# Fitting a nanobody around a phenylalanine

A phenylalanine sits on a loop of our target, an allene oxide cyclase barrel-like domain-containing protein from Actinomycetes, and the starting nanobody gathers its side chains around that ring.

Target: MAEDKVMKFVAKPINREVFKNGSSETNIGDRSLFTHALFRDGEEVGFDGGACTVVRIEDDGRYYILCNVSMMLPEGTIAFQTFVEEVFPPPPFYAAITGGTGEYRGISGEMHIDPASPDTHYYTLYLD

Starting nanobody: EVQLVESGGGLVQAGGSLRLSCVASGITFGFDILAWYRQPPGNERDWVATIMGKIKKYADSVKGRFTVSRDNAKNTLYLQMNSLEPEDTATYYCWDNYIMIWGQGTLVTVSS

Computed backbone of the complex, before any changes:
């Protein structure tokens, strides 16, 4: 039963495109669009797509991004959202599971994301 | 074709200094998040330093000894490495987080 409440994926970046509202500095509204290949138990099962937008910049140049992502899987989709400071390398962080479709209808909980390397990220979903 | 080419590696005695360069061709670095990683022999690639706009960050093991910088006119990322220790021996790679490409690396060997 506890295992039925946890789902794990490996996410591998496919592409990223960055849009800047200015020439040299980080600006409110700067955004990145991205996709990852998703693996479950070593087998590629789908992909996700998402966007992060800069929504707040501090006087010292630190800035915060709002991110929305949806995973496309054989059983349906799972959506999640997070609001974090952008740091590189990024530390592990949590996102809220905001919903799902298909067999994931009614899904809720939170998601741990470990961007362990530029090539490999680990997703762990803790479901209610 | 987009390429990142690292250079400046070599053999140096402990306590010495080296300056590594990473030159991009086929693209302009601009304001991409840029980082240095290193891979010690037989080990995984470890993060070393990041330059992100005006923000510079360093792994604890290199703070105070290494400095990351960039020269936009030369489309080049730099890593100034001072007070080198044998533990700094590794192949050093640059990473551009926008284009998601590694260079081929440059070998740094620090002898006792």
């Amino acid at each position: 039963m506890a295992e039925d409440k946890v789902m794990k994926f490996v996410a591998k970046p496919i592409n990223r495109e960055v849009f800047k509202n200015g020439s040299s500095e980080t600006n409110i509204g700067d955004r990145s669009l991205f996709t990852h290949a998703l693996f479950r138990d070593g087998e590629e099962v789908g992909f996700d797509g998402g966007a992060c937008t800069v929504v707040r910049i501090e006087d010292d140049g630190r800035y915060y991004i709002l991110c929305n992502v949806s995973m496309m899987l054989p059983e349906g989709t799972i959506a999640f959202q997070t609001f974090v400071e952008e740091v590189f390398p990024p530390p592990p962080f949590y996102a809220a599971i905001t919903g799902g479709t298909g067999e994931y209808r009614g899904i809720s909980g939170e998601m741990h994301i470990d961007p362990a390397s530029p090539d490999t990220h680990y997703y762990t979903l803790y479901l209610d | 074709e987009v390429q990142l080419v690292e250079s400046g590696g070599g053999l140096v005695q402990a306590g010495g200094s080296l300056r590594l360069s990473c030159v991009a061709s086929g693209i302009t670095f601009g304001f991409d998040i840029l980082a240095w990683y290193r891979q010690p022999p037989g080990n995984e690639r470890d993060w070393v330093a990041t330059i992100m706009g005006k923000i510079k960050k360093y792994a604890d093991s290199v703070k105070g000894r290494f400095t990351v910088s960039r020269d936009n006119a030369k489309n080049t990322l730099y890593l100034q490495m001072n007070s080198l220790e044998p533990e700094d021996t590794a192949t050093y790679y640059c990473w551009d987080n926008y284009i998601m490409i590694w260079g081929q690396g440059t070998l740094v060997t620090v002898s006792s």

The ring is the target's Phe88, met by the nanobody's Ile33, Ala35, Tyr37, Thr50, Trp95 and Asn97. Numbering runs sequentially along each chain, with no antibody scheme. Every structure here is predicted, and every binding verdict is computed from those structures rather than measured. Each round mutates the best nanobody design so far.

## Round 1

Q: With Phe31 to Lys and Tyr98 to Phe, does the nanobody retain less predicted affinity?

A: Yes, far less. Originally, Phe31 in CDR1 rests against the target's Ser23 and Ser24, and Tyr98 in CDR3 against its Val18. The variant cannot be placed reliably, so contacts offer no explanation.

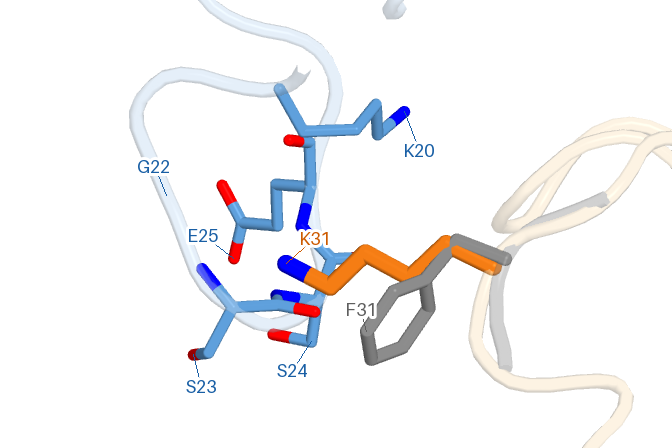
Phe31 to Lys, overlaid on the earlier pose near target Lys20, Ser23 and Ser24, with old side chains gray, new ones orange and target residues blue. Dashes in these pictures mark polar contacts in a single prediction; some don't hold up in repeat predictions, and the text doesn't count them.

## Round 2

Q: Is Asn97 to Asp something I'd regret ordering?

A: No, it improves predicted binding. This CDR3 residue keeps touching the target's Phe88 and gains a salt bridge and a backbone hydrogen bond with its Arg16. Aspartate adds negative charge in nearly the same shape, which likely suits that arginine. Asp97 carries forward.

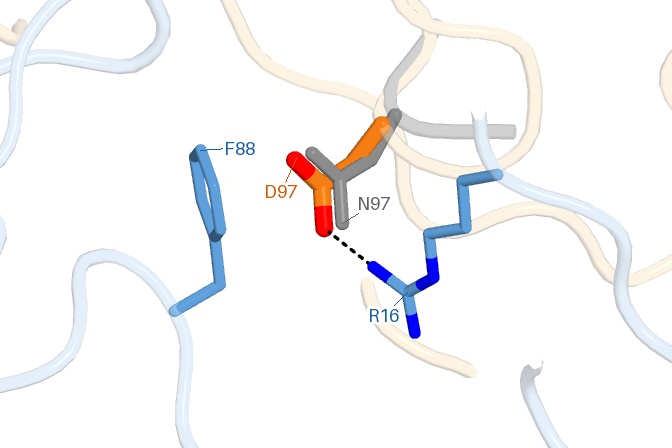
Asn97 to Asp, with target Arg16 and Phe88.

## Round 3

Q: Do Ala35 to Gln and Asp97 to Glu cost us any predicted binding?

A: Yes, a great deal. Glu97 keeps the salt bridge to target Arg16 but loses the backbone hydrogen bond. Gln35 in CDR1 only grazes target Phe88, and the nanobody's Tyr37 and Trp95 lose that ring. The longer side chains may crowd its pocket.

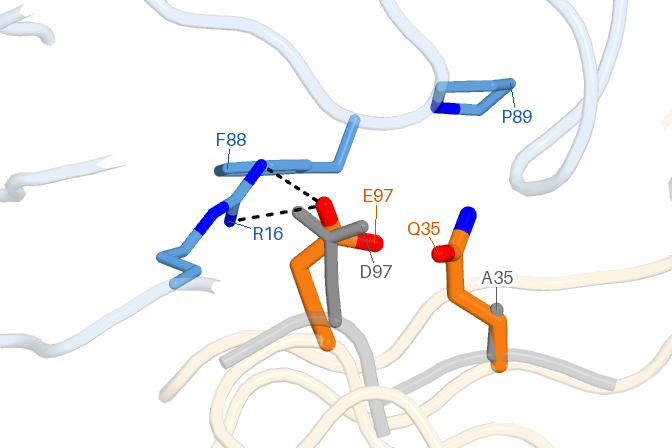
Asp97 to Glu and Ala35 to Gln, with target Arg16, Phe88 and Pro89.

## Round 4

Q: Are Lys57 to Arg and Tyr98 to Asn neutral in the model?

A: No, together they're predicted to be beneficial. Arg57 in CDR2 preserves lysine's hydrogen bond to the target's Phe88 backbone and also leans on its Val87. Asn98 still reaches target Val18, while CDR2 gains contacts with target Glu86 and Arg62. Credit can't be divided, and both mutations carry forward.

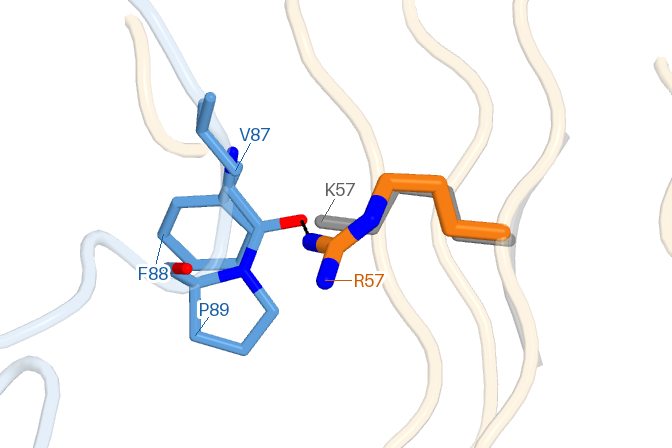
Lys57 to Arg, with target Val87, Phe88 and Pro89.

## Round 5

Q: Does the variant with Met52 to Gln and Ile55 to Arg retain less predicted affinity?

A: Yes, it retains less. In CDR2, Gln52 trades contact with target Glu86 for a hydrogen bond to Tyr63, and Arg55 trades target Arg62 for a salt bridge to Glu85. The nanobody's Ile33 also loses Glu86. The new polar bonds may not repay the lost packing.

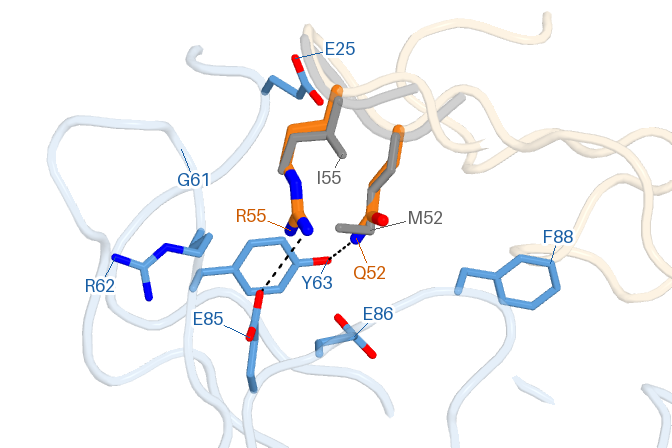
Ile55 to Arg and Met52 to Gln, with target Arg62, Tyr63, Glu85 and Glu86.

## Round 6

Q: Would I regret ordering Phe31 to Asp with Ile55 to Arg?

A: Not really; predicted binding is about unchanged. Asp31 gives up target Glu25, keeps Ser24 and pairs with Lys20. Arg55 bridges to target Glu85 while staying against Arg62. The salt bridges bring no net gain, so neither mutation is kept.

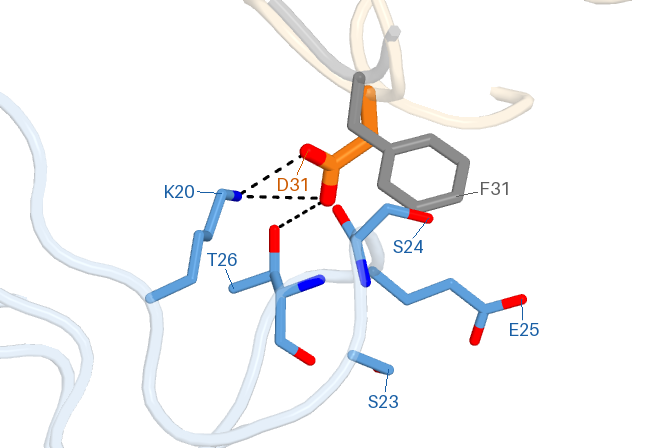
Phe31 to Asp, with target Lys20, Ser24 and Glu25.

## Round 7

Q: Do Phe31 to Asp and Ile99 to Val cost us any predicted binding?

A: No cost; it roughly holds. Asp31 keeps phenylalanine's contacts with target Ser24 and Glu25, adding a salt bridge to Lys20 and hydrogen bonds to Thr26. Position 99 in CDR3 has no lasting contact either way. This polar patch seems to accept a ring or an acid, and the best design so far stands.

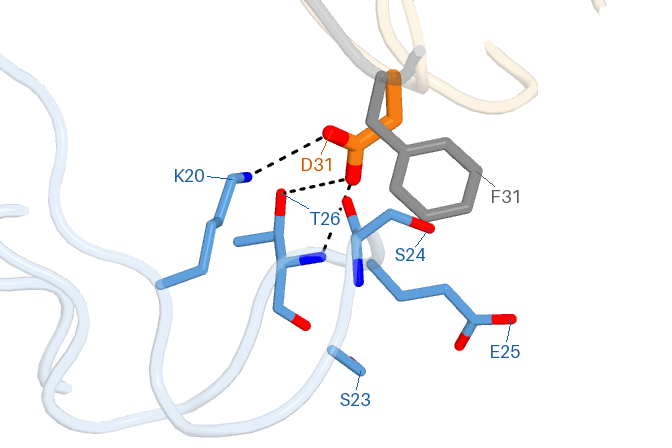
Phe31 to Asp, with target Lys20, Ser24, Glu25 and Thr26.

## Round 8

Q: Are Arg57 to Ser and Met100 to Leu neutral in the model?

A: No, they're predicted to be detrimental. Leu100 in CDR3 covers the same target residues as methionine: Pro13, Asn15 and Arg16. Ser57 loses target Val87 and the hydrogen bond to the Phe88 backbone, making its short reach the likelier problem.

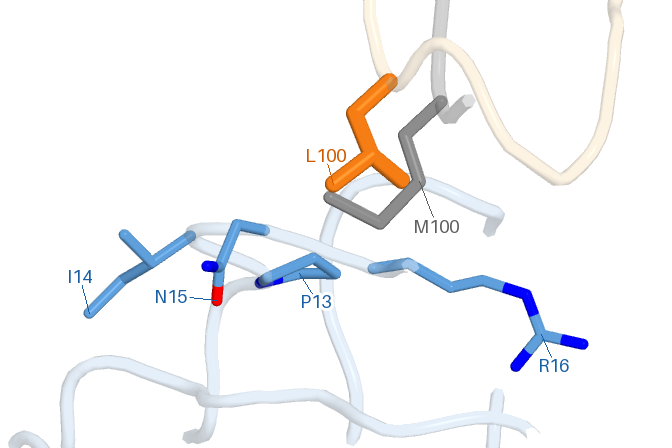
Met100 to Leu, with target Pro13, Asn15 and Arg16.

## Round 9

Q: With Ile33 to Leu and Asn98 to Gly, does the nanobody retain less predicted affinity?

A: Yes, it retains less. Leu33 in CDR1 still meets target Glu86 and Phe88, but Gly98 only brushes target Val18, and the nanobody's Phe31 leaves its patch. Glycine may loosen CDR3, though leucine's different branching could also matter.

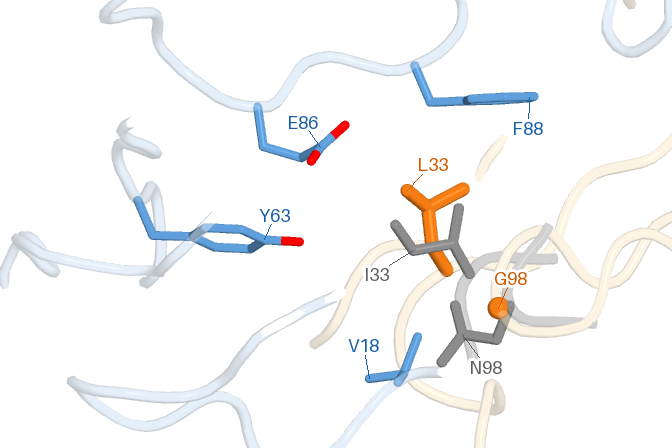
Ile33 to Leu and Asn98 to Gly, with target Val18, Glu86 and Phe88.

## Round 10

Q: Would I regret ordering Phe31 to Gly with Arg57 to Ser?

A: Probably; predicted binding gets worse. Gly31 lets go of target Ser24 and Glu25, and Ser57 again misses the target's Phe88 backbone. The nanobody's Asp32 picks up target Lys20 and Thr26, but also nears the target's Asp30, a like charge.

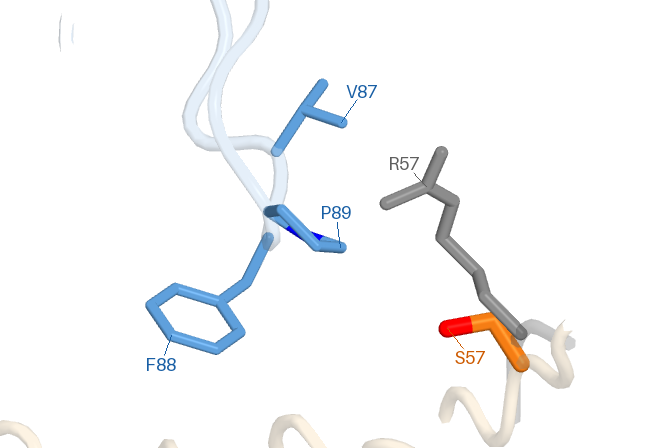
Arg57 to Ser, with target Val87, Phe88 and Pro89.

## Round 11

Q: Do Trp95 to Val and Asn98 to Ala cost us any predicted binding?

A: Yes, the loss is large. Trp95 in CDR3 spans the target's Phe88 and Pro118, whereas valine scarcely reaches the first and misses the second. Ala98 also recedes from target Val18. Shrinking both probably leaves gaps in the interface.

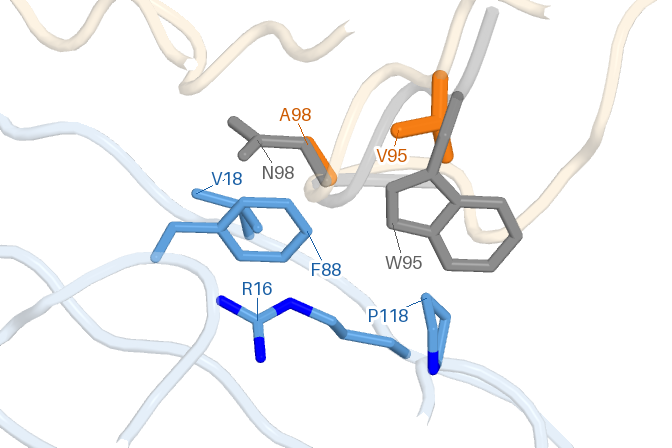
Trp95 to Val and Asn98 to Ala, with target Val18, Phe88 and Pro118.

## Round 12

Q: Are Ile55 to Arg and Met100 to Leu neutral in the model?

A: No, they're predicted to be beneficial. Arg55 keeps target Arg62 and adds the salt bridge to Glu85. Leu100 stays on target Asn15 and Arg16 but leaves Pro13, and the nanobody's Met52 gains target Val87. Both carry forward, with neither isolated as the cause. Their success here suggests that Gln52 and Ser57 were the liabilities in rounds 5 and 8.

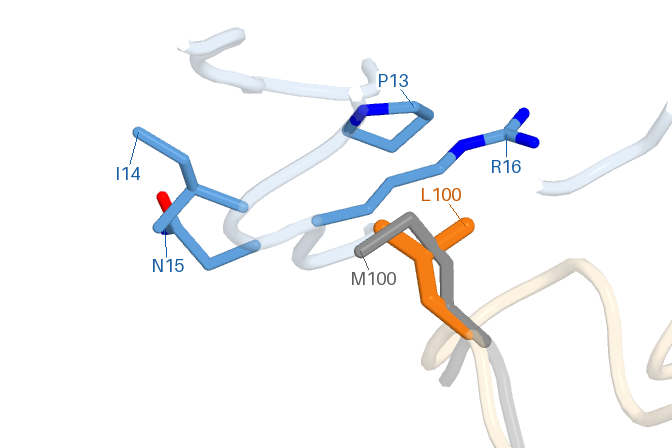
Met100 to Leu, with target Pro13, Asn15 and Arg16.

## Round 13

Q: Does the variant with Trp95 to Leu and Asn98 to Gln retain less predicted affinity?

A: Yes, it retains less. Leu95 still touches target Phe88 and Pro118, and Gln98 still touches target Val18, so the contacts don't explain the drop. Leucine may simply bury less surface than tryptophan.

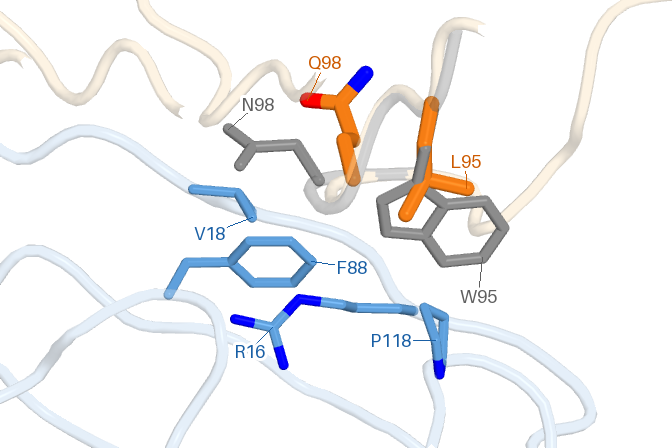
Trp95 to Leu and Asn98 to Gln, with target Val18, Phe88 and Pro118.

## Round 14

Q: Would I regret ordering Asp97 to Met with Asn98 to Trp?

A: Probably; predicted binding gets much worse. Met97 lies against target Arg16 and Phe88, but the salt bridge and backbone hydrogen bond are gone. Trp98 finds no partner beyond target Val18. Losing the charge pair is a plausible cause, though added bulk may contribute.

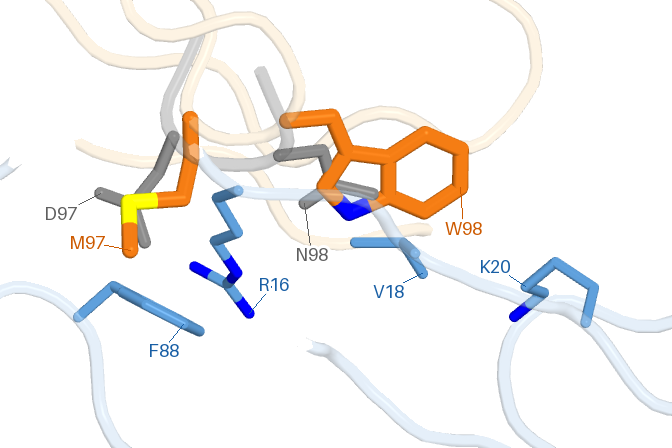
Asp97 to Met and Asn98 to Trp, with target Arg16, Val18 and Phe88.

## Round 15

Q: Do Thr50 to Ile and Trp95 to Phe cost us any predicted binding?

A: Yes, a lot. Ile50 in CDR2 touches target Phe88 and Pro89 but lacks the hydroxyl that bonds threonine to the Phe88 backbone. Phe95 keeps only target Pro118, and the nanobody's Ala35 and Tyr37 lose Phe88 too. The pocket appears to come apart.

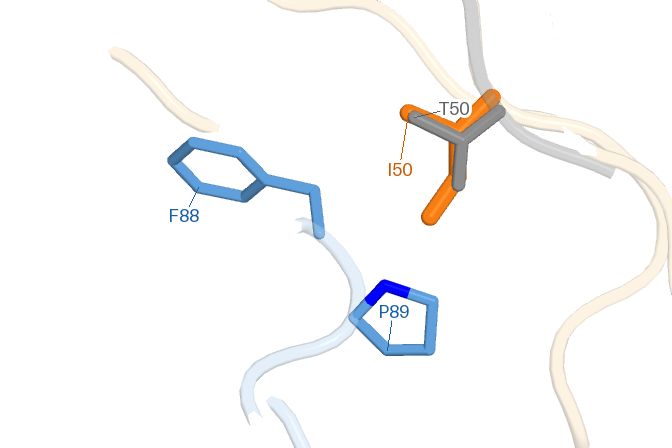
Thr50 to Ile, with target Phe88 and Pro89.

## Round 16

Q: Are Phe31 to Val and Arg57 to Ile neutral in the model?

A: No, they're predicted to be strongly detrimental. Val31 touches target Lys20 instead of Ser24 and Glu25. Ile57 cannot donate arginine's hydrogen bond and has no lasting contact. The nanobody's Met52 and Arg55 also lose target Glu86, Val87 and Glu85, suggesting that CDR2 slips.

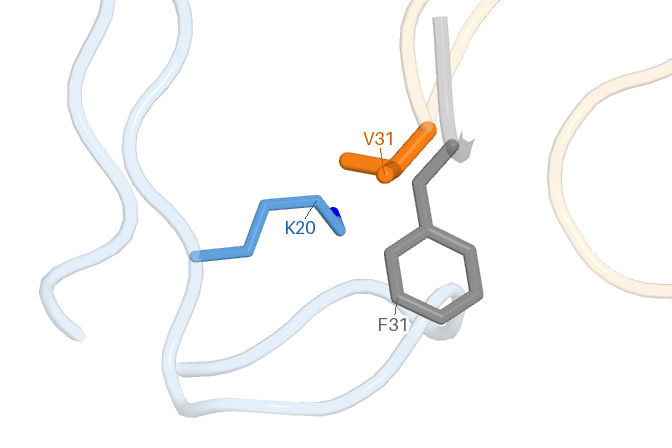
Phe31 to Val near target Lys20, with the old nanobody overlaid on the new pose.

## Round 17

Q: With Ala35 to Gln and Arg57 to Ser, does the nanobody retain less predicted affinity?

A: Yes, far less. Ser57 forfeits the hydrogen bond to target Phe88, Gln35 only skims that ring, and the nanobody's Tyr37 loses it, as in round 3. Both ring and backbone seem less securely held.

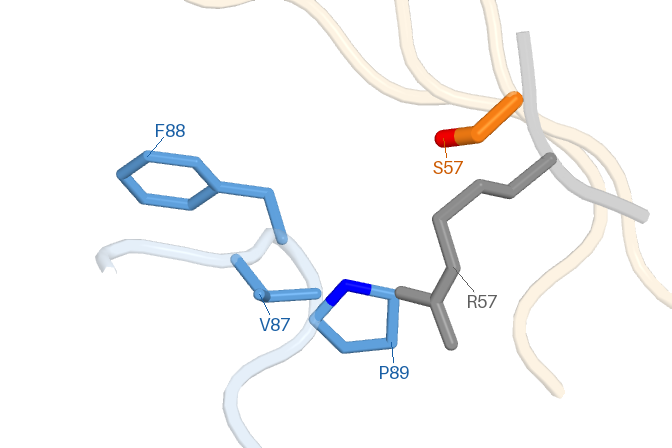
Arg57 to Ser, with target Val87, Phe88 and Pro89.

## What this target wants

The best design overall comes from round 12, combining Ile55 to Arg, Lys57 to Arg, Asn97 to Asp, Tyr98 to Asn and Met100 to Leu. Its modelled interface is confident, and its predicted binding is far better than the starting nanobody's.

Final nanobody: EVQLVESGGGLVQAGGSLRLSCVASGITFGFDILAWYRQPPGNERDWVATIMGKRKRYADSVKGRFTVSRDNAKNTLYLQMNSLEPEDTATYYCWDDNILIWGQGTLVTVSS

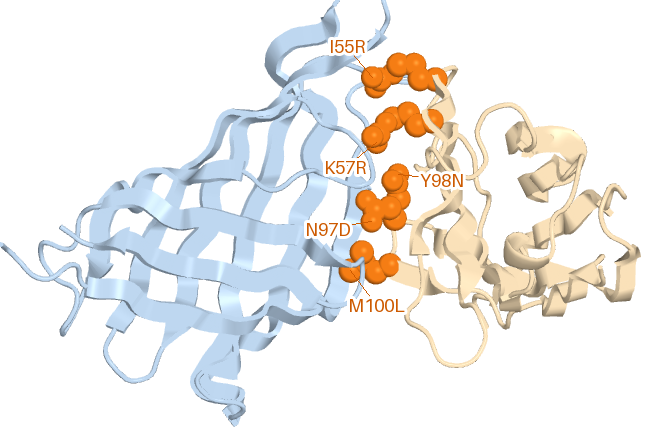
The final complex, with the target pale blue, the nanobody pale orange and side chains that differ from the start as orange spheres.

The predictions favor enclosing the target's Phe88 with the nanobody's Ile33, a small Ala35, and aromatic Tyr37 and Trp95, the last two also covering target Pro118. They favor hydrogen bond donors for the Phe88 backbone, supplied by Thr50 and a long Arg57.

Around that core, they favor a short acid at nanobody position 97 facing target Arg16, the only gain traced to a single mutation. Arg55 facing target Glu85 does well alongside Leu100, with Met52 against the target's loop and Asn98 beside its Val18. Position 31 appears to tolerate phenylalanine or aspartate.

The predictions discourage enlarging position 35, shrinking 95, removing the donors at 50 or 57, and lengthening or neutralizing Asp97. Each of those warnings comes from paired mutations, so the individual blame remains an inference.